Designing a minibinder against Cse2/CasB

An arginine with a long, positively charged side chain stands beside a hydrophobic patch on the type I-E CRISPR-associated protein Cse2/CasB from Escherichia coli. This was the site for a 74-residue minibinder. All structures and outcomes here were computed, not measured, with each effect judged by comparing how well the predicted interfaces scored.

Target sequence: MADEIDAMALYRAWQQLDNGACAQIRRVSEPDELRDIPAFYRLVQPFGWENPRHQQALLRMVFCLSAGKNVIRHQDKKPEQTTGISLGRALANSGRINERRIFQLIRADRTADMVQLRRLLTHAEPVLDWPLMARMLTWWGKREP

Starting binder sequence: MSREERAIERFLERIRERGGRKDILYAILLDFFIFFGPDFFESILDNFTEEDFDSFVEFLKDNPGYVPELLRER

Computed backbone of the complex, before any changes:
């Protein structure tokens, strides 16, 4: 519990970036390119970037957030639910994503999967539980080499 | 189409037969796949009775916020 990335704090920090920092981060084409962006390090330093166990999760999270400040739209879970709206349900709820694109995403190789996911996010502009999505990105099912 | 893709498609068809909504199908495809991988779908096809499929669909309909990560160790 104490080692978990504070996803909402990261979301808020992303929303509060100045336009220059935001633009630098949004230019990347794949998660590993964030390692070349000075603004990326300022963004993730408070969230435990130095811990190698957090690095892939932070790269995935920031890459997905880089779709745009108004693309991933966080909504708190309702009190009667055990969890909030998951990524898959949010993409379906958008009405903009067909099933074939989801199937293509789950087949994609490690780097291509995040690129395709960010494209889906940009198109869907999903309303979802961001901490839940961040946890999914931490445990993202595409296996590490 | 790979063996794994065929298993996923067969699983989804069983869910569709039970009135599966698009949000349930996407959750199964993405949320369950991310946490369990393709072996989950083959195991279910091999082991679930028709009643088990019915129960699974009704569970997901009644629990719109459910994500399989609640079943995994942290």
């Amino acid at each position: 519990m104490a080692d978990e990335i504070d996803a909402m704090a990261l979301y808020r920090a992303w929303q509060q970036l100045d336009n220059g920092a935001c633009a630098q981060i949004r230019r990347v084409s794949e998660p590993d390119e964030l390692r070349d962006i000075p603004a990326f390090y300022r963004l993730v330093q408070p969230f435990g970037w130095e811990n190698p166990r957090h690095q892939q999760a932070l790269l995935r999270m920031v890459f997905c957030l880089s779709a745009g400040k108004n693309v991933i739209r966080h909504q708190d879970k309702k009190p009667e639910q055990t969890t909030g709206i998951s990524l898959g349900r949010a993409l379906a709820n958008s009405g903009r994503i067909n099933e074939r694109r989801i199937f293509q995403l789950i087949r994609a190789d490690r780097t291509a999967d995040m690129v395709q996911l960010r494209r889906l996010l940009t198109h869907a502009e999903p309303v979802l539980d961001w901490p839940l999505m961040a946890r999914m990105l931490t445990w993202w099912g595409k296996r590490e080499p | 189409m790979s063996r794994e893709e065929r298993a996923i498609e067969r699983f989804l068809e069983r869910i569709r037969e039970r009135g599966g909504r698009k949000d349930i199908l996407y959750a199964i495809l993405l949320d369950f796949f991310i946490f369990f991988g393709p072996d989950f779908f083959e195991s279910i096809l091999d082991n679930f009775t028709e009643e088990d499929f019915d129960s699974f669909v009704e569970f997901l309909k009644d629990n719109p916020g459910y994500v399989p990560e609640l079943l995994r160790e942290r």

Below, residues numbered up to 74 belong to the binder, and those from 81 upward to the target. The binder's second helix lay across the site, with D23 paired to the arginine, R89, and Y26, L29, L30, F33, I34 and F35 against mostly nonpolar side chains. Its first helix covered F103, and a late loop ran past T83. Each round was compared with the reference, the best design up to that point.

Round 1 introduced A27E, F41L and G65D, and the predicted effect was negative. A27 had rested against R89, the backbone of loop residue G65 had hydrogen-bonded to T83, and F41 in the third helix had no lasting target contact. The variant could not be placed reliably, leaving the cause open.

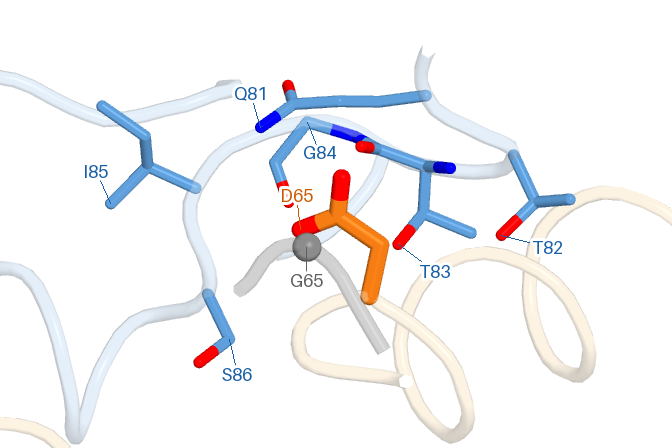
G65D near target T82, T83 and G84, with the variant overlaid on the earlier pose, the old side chain gray, the new one orange and target residues blue. Throughout, dashed lines are the polar contacts of just the one model drawn; the discussion ignores those that don't recur across predictions.

In round 2, L29W with I34Y was computed to be strongly unfavorable. L29 had touched I102 and F103, and I34 had touched W140. No dependable pose emerged, perhaps because the larger rings crowded the helix face that meets the target.

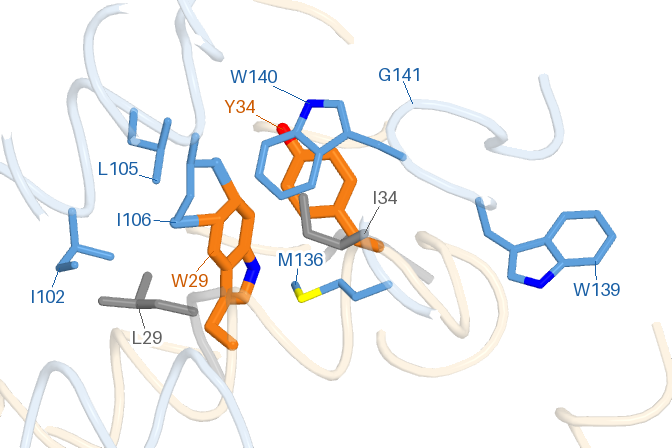
L29W and I34Y with target I102, I106, W139 and W140.

Round 3 paired L29I with F35Y, and the predicted effect was neutral. The branched isoleucine kept I102 and traded F103 for I106, while the tyrosine kept W139 and added M136. Both preserved the character of the old side chain, and the reference stayed unchanged.

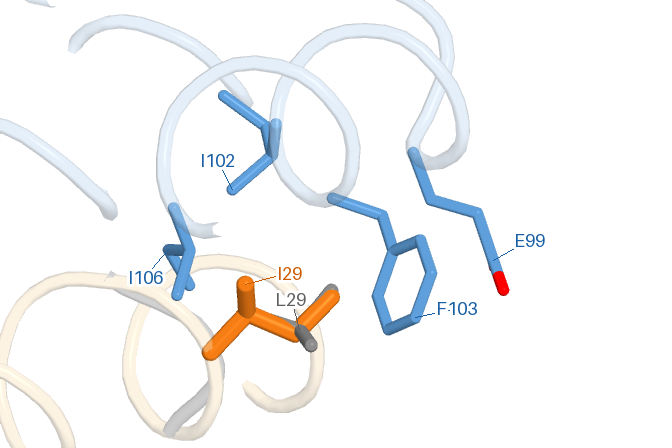
L29I among target E99, I102, F103 and I106.

D31N, F36L and F40W in round 4 had a strongly negative predicted effect. D31, in the second helix, had hydrogen-bonded to S86 and lain against M136, whereas loop residue F36 and third-helix F40 had no regular target partner. Removing the D31 charge may have mattered, but the pose was too uncertain to tell.

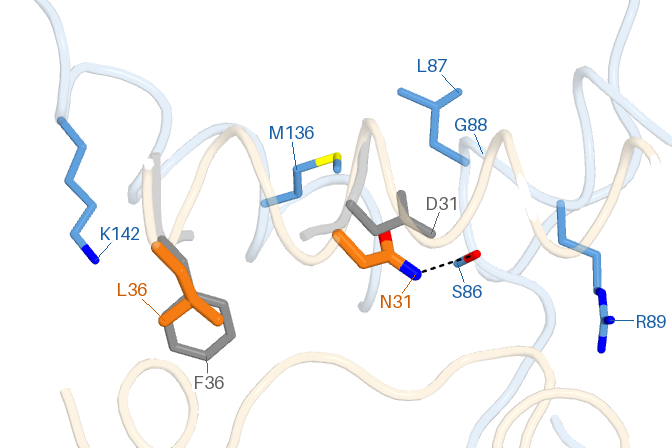
D31N and F36L with target S86, G88, R89 and M136.

Round 5 combined L29I, F33H and F40W, which were computed to be strongly favorable. I29 now spanned E99, I102, F103 and I106. H33 kept the phenylalanine's contact with I106 and also reached R143, forming hydrogen bonds there. Histidine offers both a flat ring and polar nitrogens, which plausibly suited this border between nonpolar and charged surface. Elsewhere, E4 gained a salt bridge to R143, L30 reached W140 and I34 reached W139. W40 stayed off the interface. No substitution could be credited alone, and all three entered the new reference.

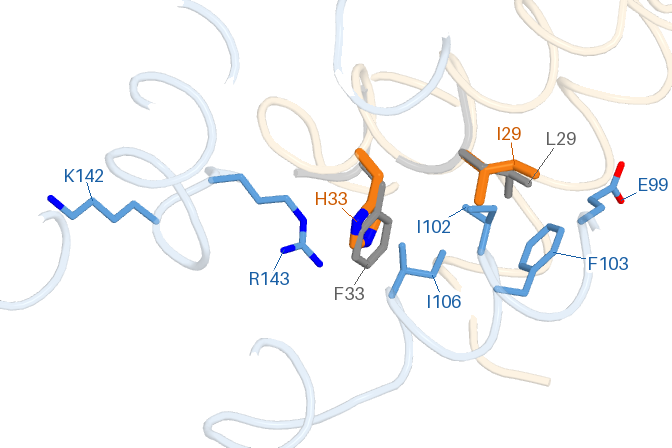
L29I and F33H with target I102, F103, I106 and R143.

For round 6, E9D and K22S, the predicted effect was strongly negative. E9 in the first helix had leaned on F103, which the shorter aspartate only grazed. Position 22, at the start of the second helix, made little contact either way. E4 and H33 also lost side-chain interactions with R143, suggesting a disturbance beyond the substituted positions.

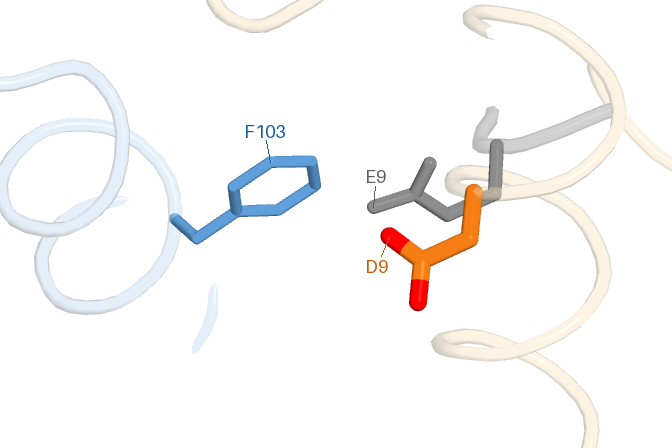
E9D beside target F103.

Round 7 brought E9R and F35Y, with a positive predicted effect. Arginine's long side chain preserved the F103 contact and removed a negative charge near E99, although it put a positive one near R107. Y35 touched M136 and W139 just as F35 had, and V67 lost L132. Relief of repulsion from E99 was a plausible explanation, though untested alone. Both substitutions were carried into the reference.

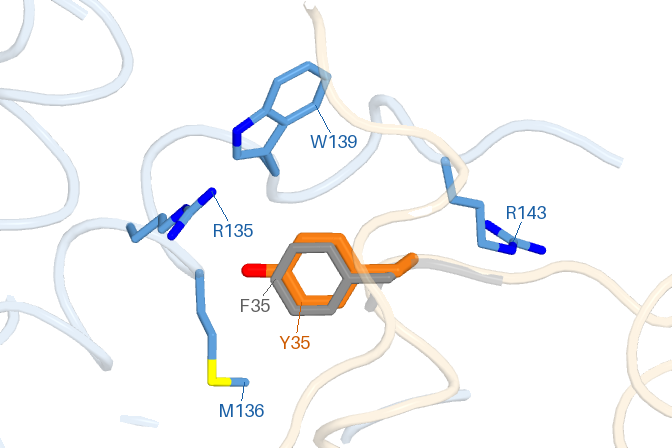
F35Y with target M136 and W139.

The substitutions of round 8, D31N, I34T and D39K, were computed to be strongly unfavorable. D31 had hydrogen-bonded to S86 and the G88 backbone, and neutral asparagine kept neither bond. The smaller, more polar T34 retained M136 and W140 but lost W139. Position 39, in the third helix, only brushed P145 with either charge, so the losses at 31 and 34 seemed the likelier causes.

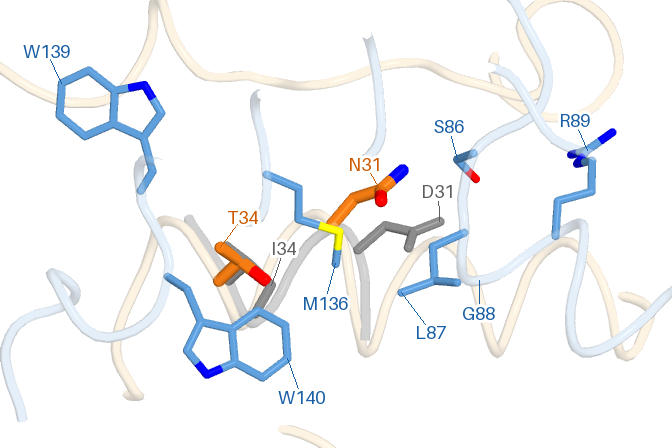
D31N and I34T with target S86, G88, M136, W139 and W140.

Round 9 tested D39K with R72L, and the predicted effect was strongly negative. K39 lost the faint contact with P145, while L72 in the binder's tail found W139, where the arginine had held no partner. A27 left R89, but R9 gained a salt bridge with E99 and L30 gained M136. These contacts did not explain so large a decline.

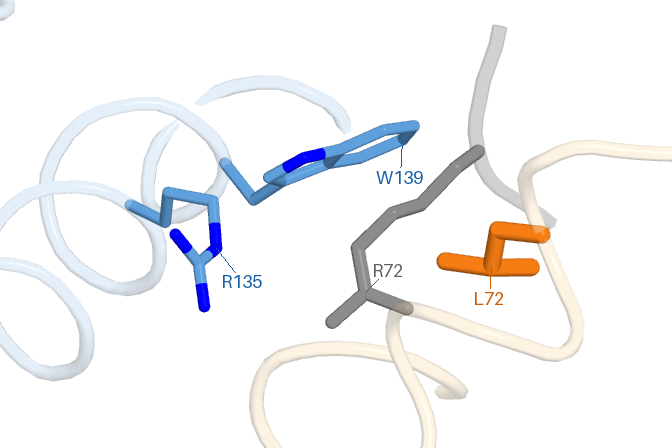
R72L near target R135 and W139.

In round 10, A27E, D31N and G65D together were computed to be highly unfavorable. E27 added a salt bridge to R89 and a hydrogen bond to S86, but N31 again lost the aspartate's hydrogen bonds. D65 engaged T82 and T83 while giving up the glycine's backbone bond to G84, and N63 lost its backbone bond to R89. The new polar contacts apparently could not replace the old network.

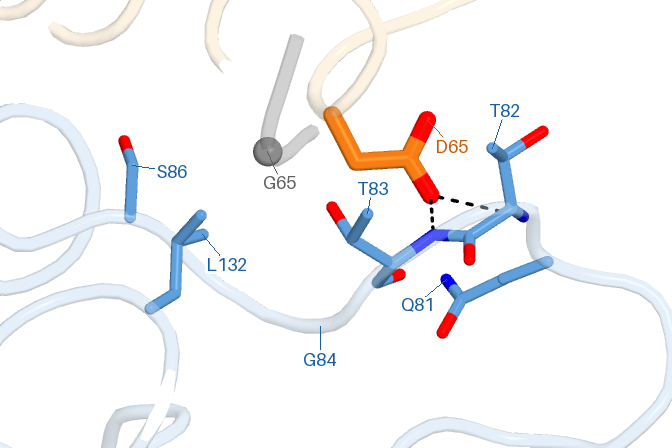
G65D beside target T82, T83 and G84.

L25A and L60A in round 11 gave a strongly negative predicted effect. L25 in the second helix had hardly reached E99, and L60 in the fourth had bonded to R89 through its backbone, which alanine shares. The variant had no trustworthy placement. The leucines may have been supporting the binder's own fold.

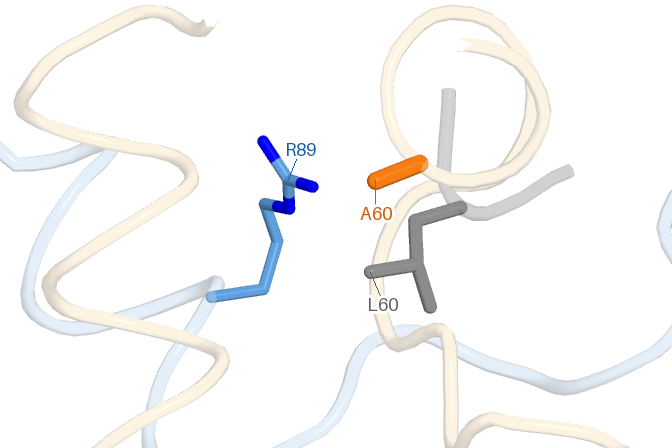
L60A near target R89.

Round 12 made E13K, I34T and R74M, and the combination was computed to be strongly unfavorable. Neither position 13 in the first helix nor the terminal position 74 held the target before or after. T34 again lost W139, consistent with a need for isoleucine's nonpolar bulk, although the charge changes could also have contributed.

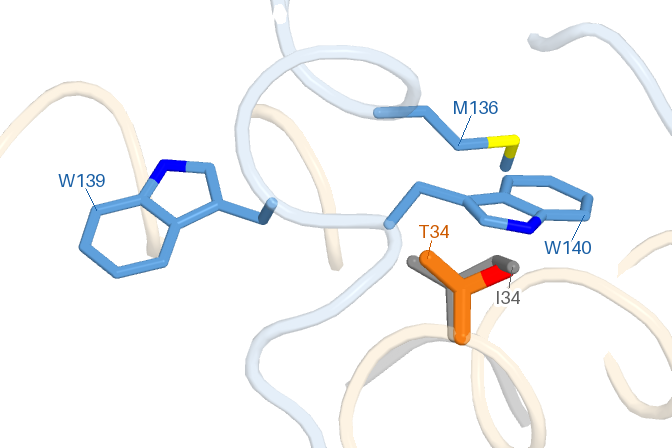
I34T with target M136, W139 and W140.

With Y26Q, A27E and R74M in round 13, the predicted effect was strongly negative. Y26 had nestled among G88, L91, A92, I97, N98, E99 and I102, hydrogen-bonding to the backbone of I97 and E99. Glutamine can form hydrogen bonds but lacks the broad ring, which may be why no convincing pose was found.

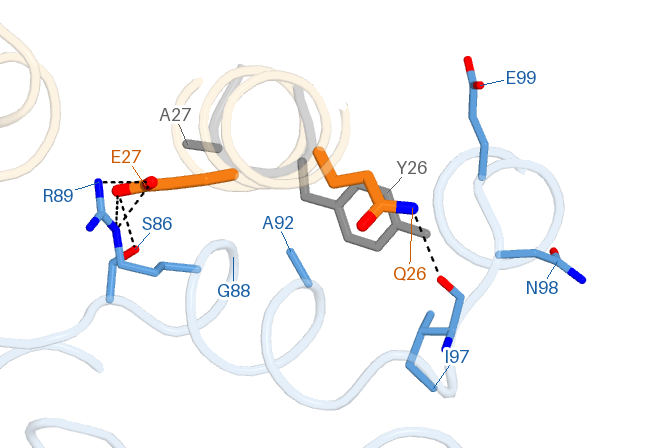
Y26Q and A27E with target R89, A92, I97 and E99.

Round 14 joined L12Y, A27E and R74M, and was computed to be unfavorable. L12 in the first helix had covered F103, whereas the tyrosine lay against E99. E5 lost F103 too, and the R16 salt bridge to E99 disappeared, suggesting that the larger ring unsettled this helix. E27 again engaged R89 and S86, and M74 stayed clear of the target.

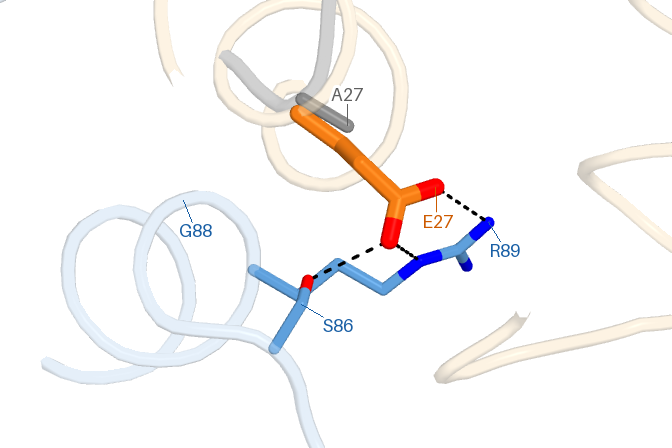
A27E with target S86, G88 and R89.

The predicted effect of R21E, Y26V and H33Y in round 15 was strongly negative. Loop residue E21 removed a positive charge near R89 but gained no partner, and Y33 touched I106 and R143 as histidine had. V26 reached only A92 and I102 and could make neither of the tyrosine's hydrogen bonds. D23 also lost its salt bridge to R89. The underfilled space at position 26 was the most evident suspect.

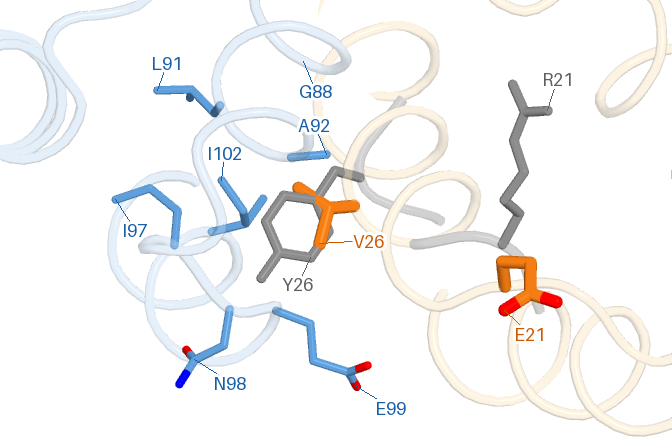
R21E and Y26V with target L91, A92, I97, E99 and I102.

Round 16 applied L12Y and R74M, computed to be strongly unfavorable. Y12 again left F103, this time hydrogen-bonding to E99, while M74 found no partner. I29 lost E99, Y35 lost M136 and N63 lost R89. Round 14 differed only by including A27E and declined less, so that glutamate seemed helpful in this background, perhaps through its salt bridge to R89.

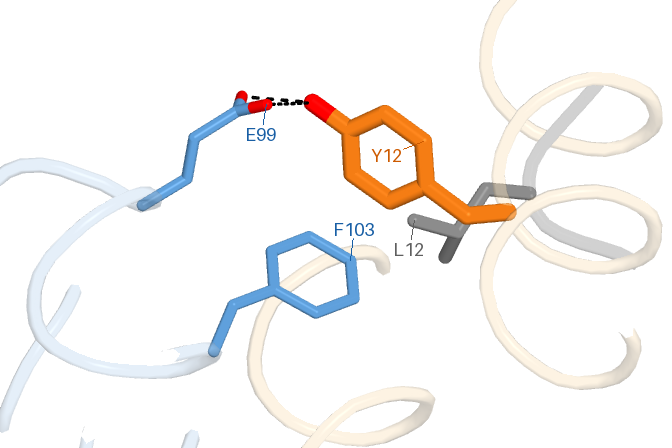
L12Y with target E99 and F103.

In round 17, Y26Q and A27E had a strongly negative predicted effect. As in round 13, the pose was unresolved, so R74M was not needed for that result. Since E27 had been accommodated in rounds 10 and 14, suspicion fell mainly on the loss of the Y26 ring and hydroxyl.

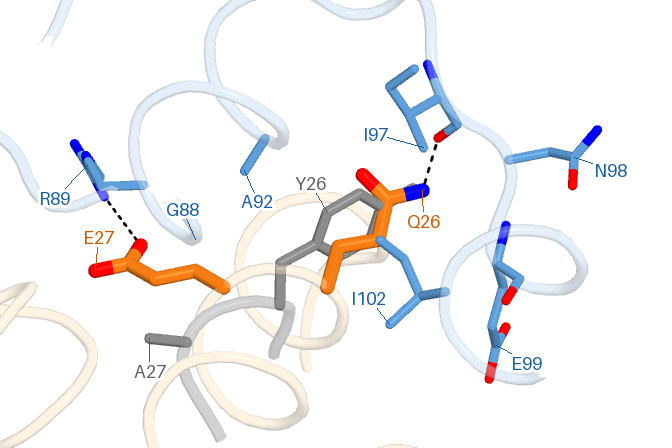
Y26Q and A27E with target G88, R89, I97, E99 and I102.

Round 18 used D31N and F36L, which were computed to be highly unfavorable. N31 kept M136 but lost the bonds to S86 and G88, and position 36 remained marginal near R143. A27, I29 and L30 also lost contacts with R89, E99 and L105, respectively. Every variant with D31N had declined sharply, which suggested that the carboxylate helped seat the helix, though the substitution was never tested alone.

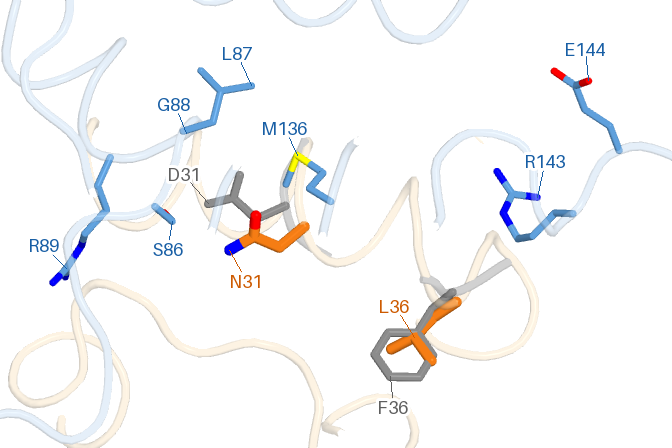
D31N and F36L with target S86, G88, M136 and R143.

The best design overall was the reference from round 7, carrying E9R, L29I, F33H, F35Y and F40W. It was computed to be far more favorable than the start, with a confidently predicted interface.

Final binder sequence: MSREERAIRRFLERIRERGGRKDILYAIILDFHIYFGPDWFESILDNFTEEDFDSFVEFLKDNPGYVPELLRER

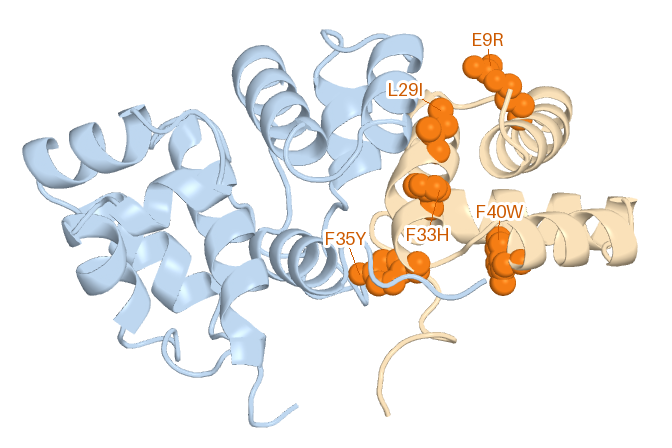
The final complex, with the target pale blue, the binder pale orange and side chains that differ from the start as orange spheres.

For this target, the predictions favored a helix anchored by tyrosine at 26, with its ring against L91, A92 and I102 and its hydroxyl available to the I97 and E99 backbone. They favored aspartate at 31 for S86 and G88, and retained an acid at 23 for R89. Medium aliphatic side chains at 29, 30 and 34 covered the patch from I102 to W140, with histidine at 33 toward R143 and an aromatic ring at 35 against W139. On the first helix, leucine at 12 and a long side chain at 9, arginine in the best design, covered F103.

The predictions disfavored combinations that removed the ring at 26, neutralized 31, put larger rings at 12, 29 or 34, shrank 34 or trimmed the leucines at 25 and 60. Because substitutions always came in groups, these preferences remained inferences, best supported where the same lost contact recurred across rounds.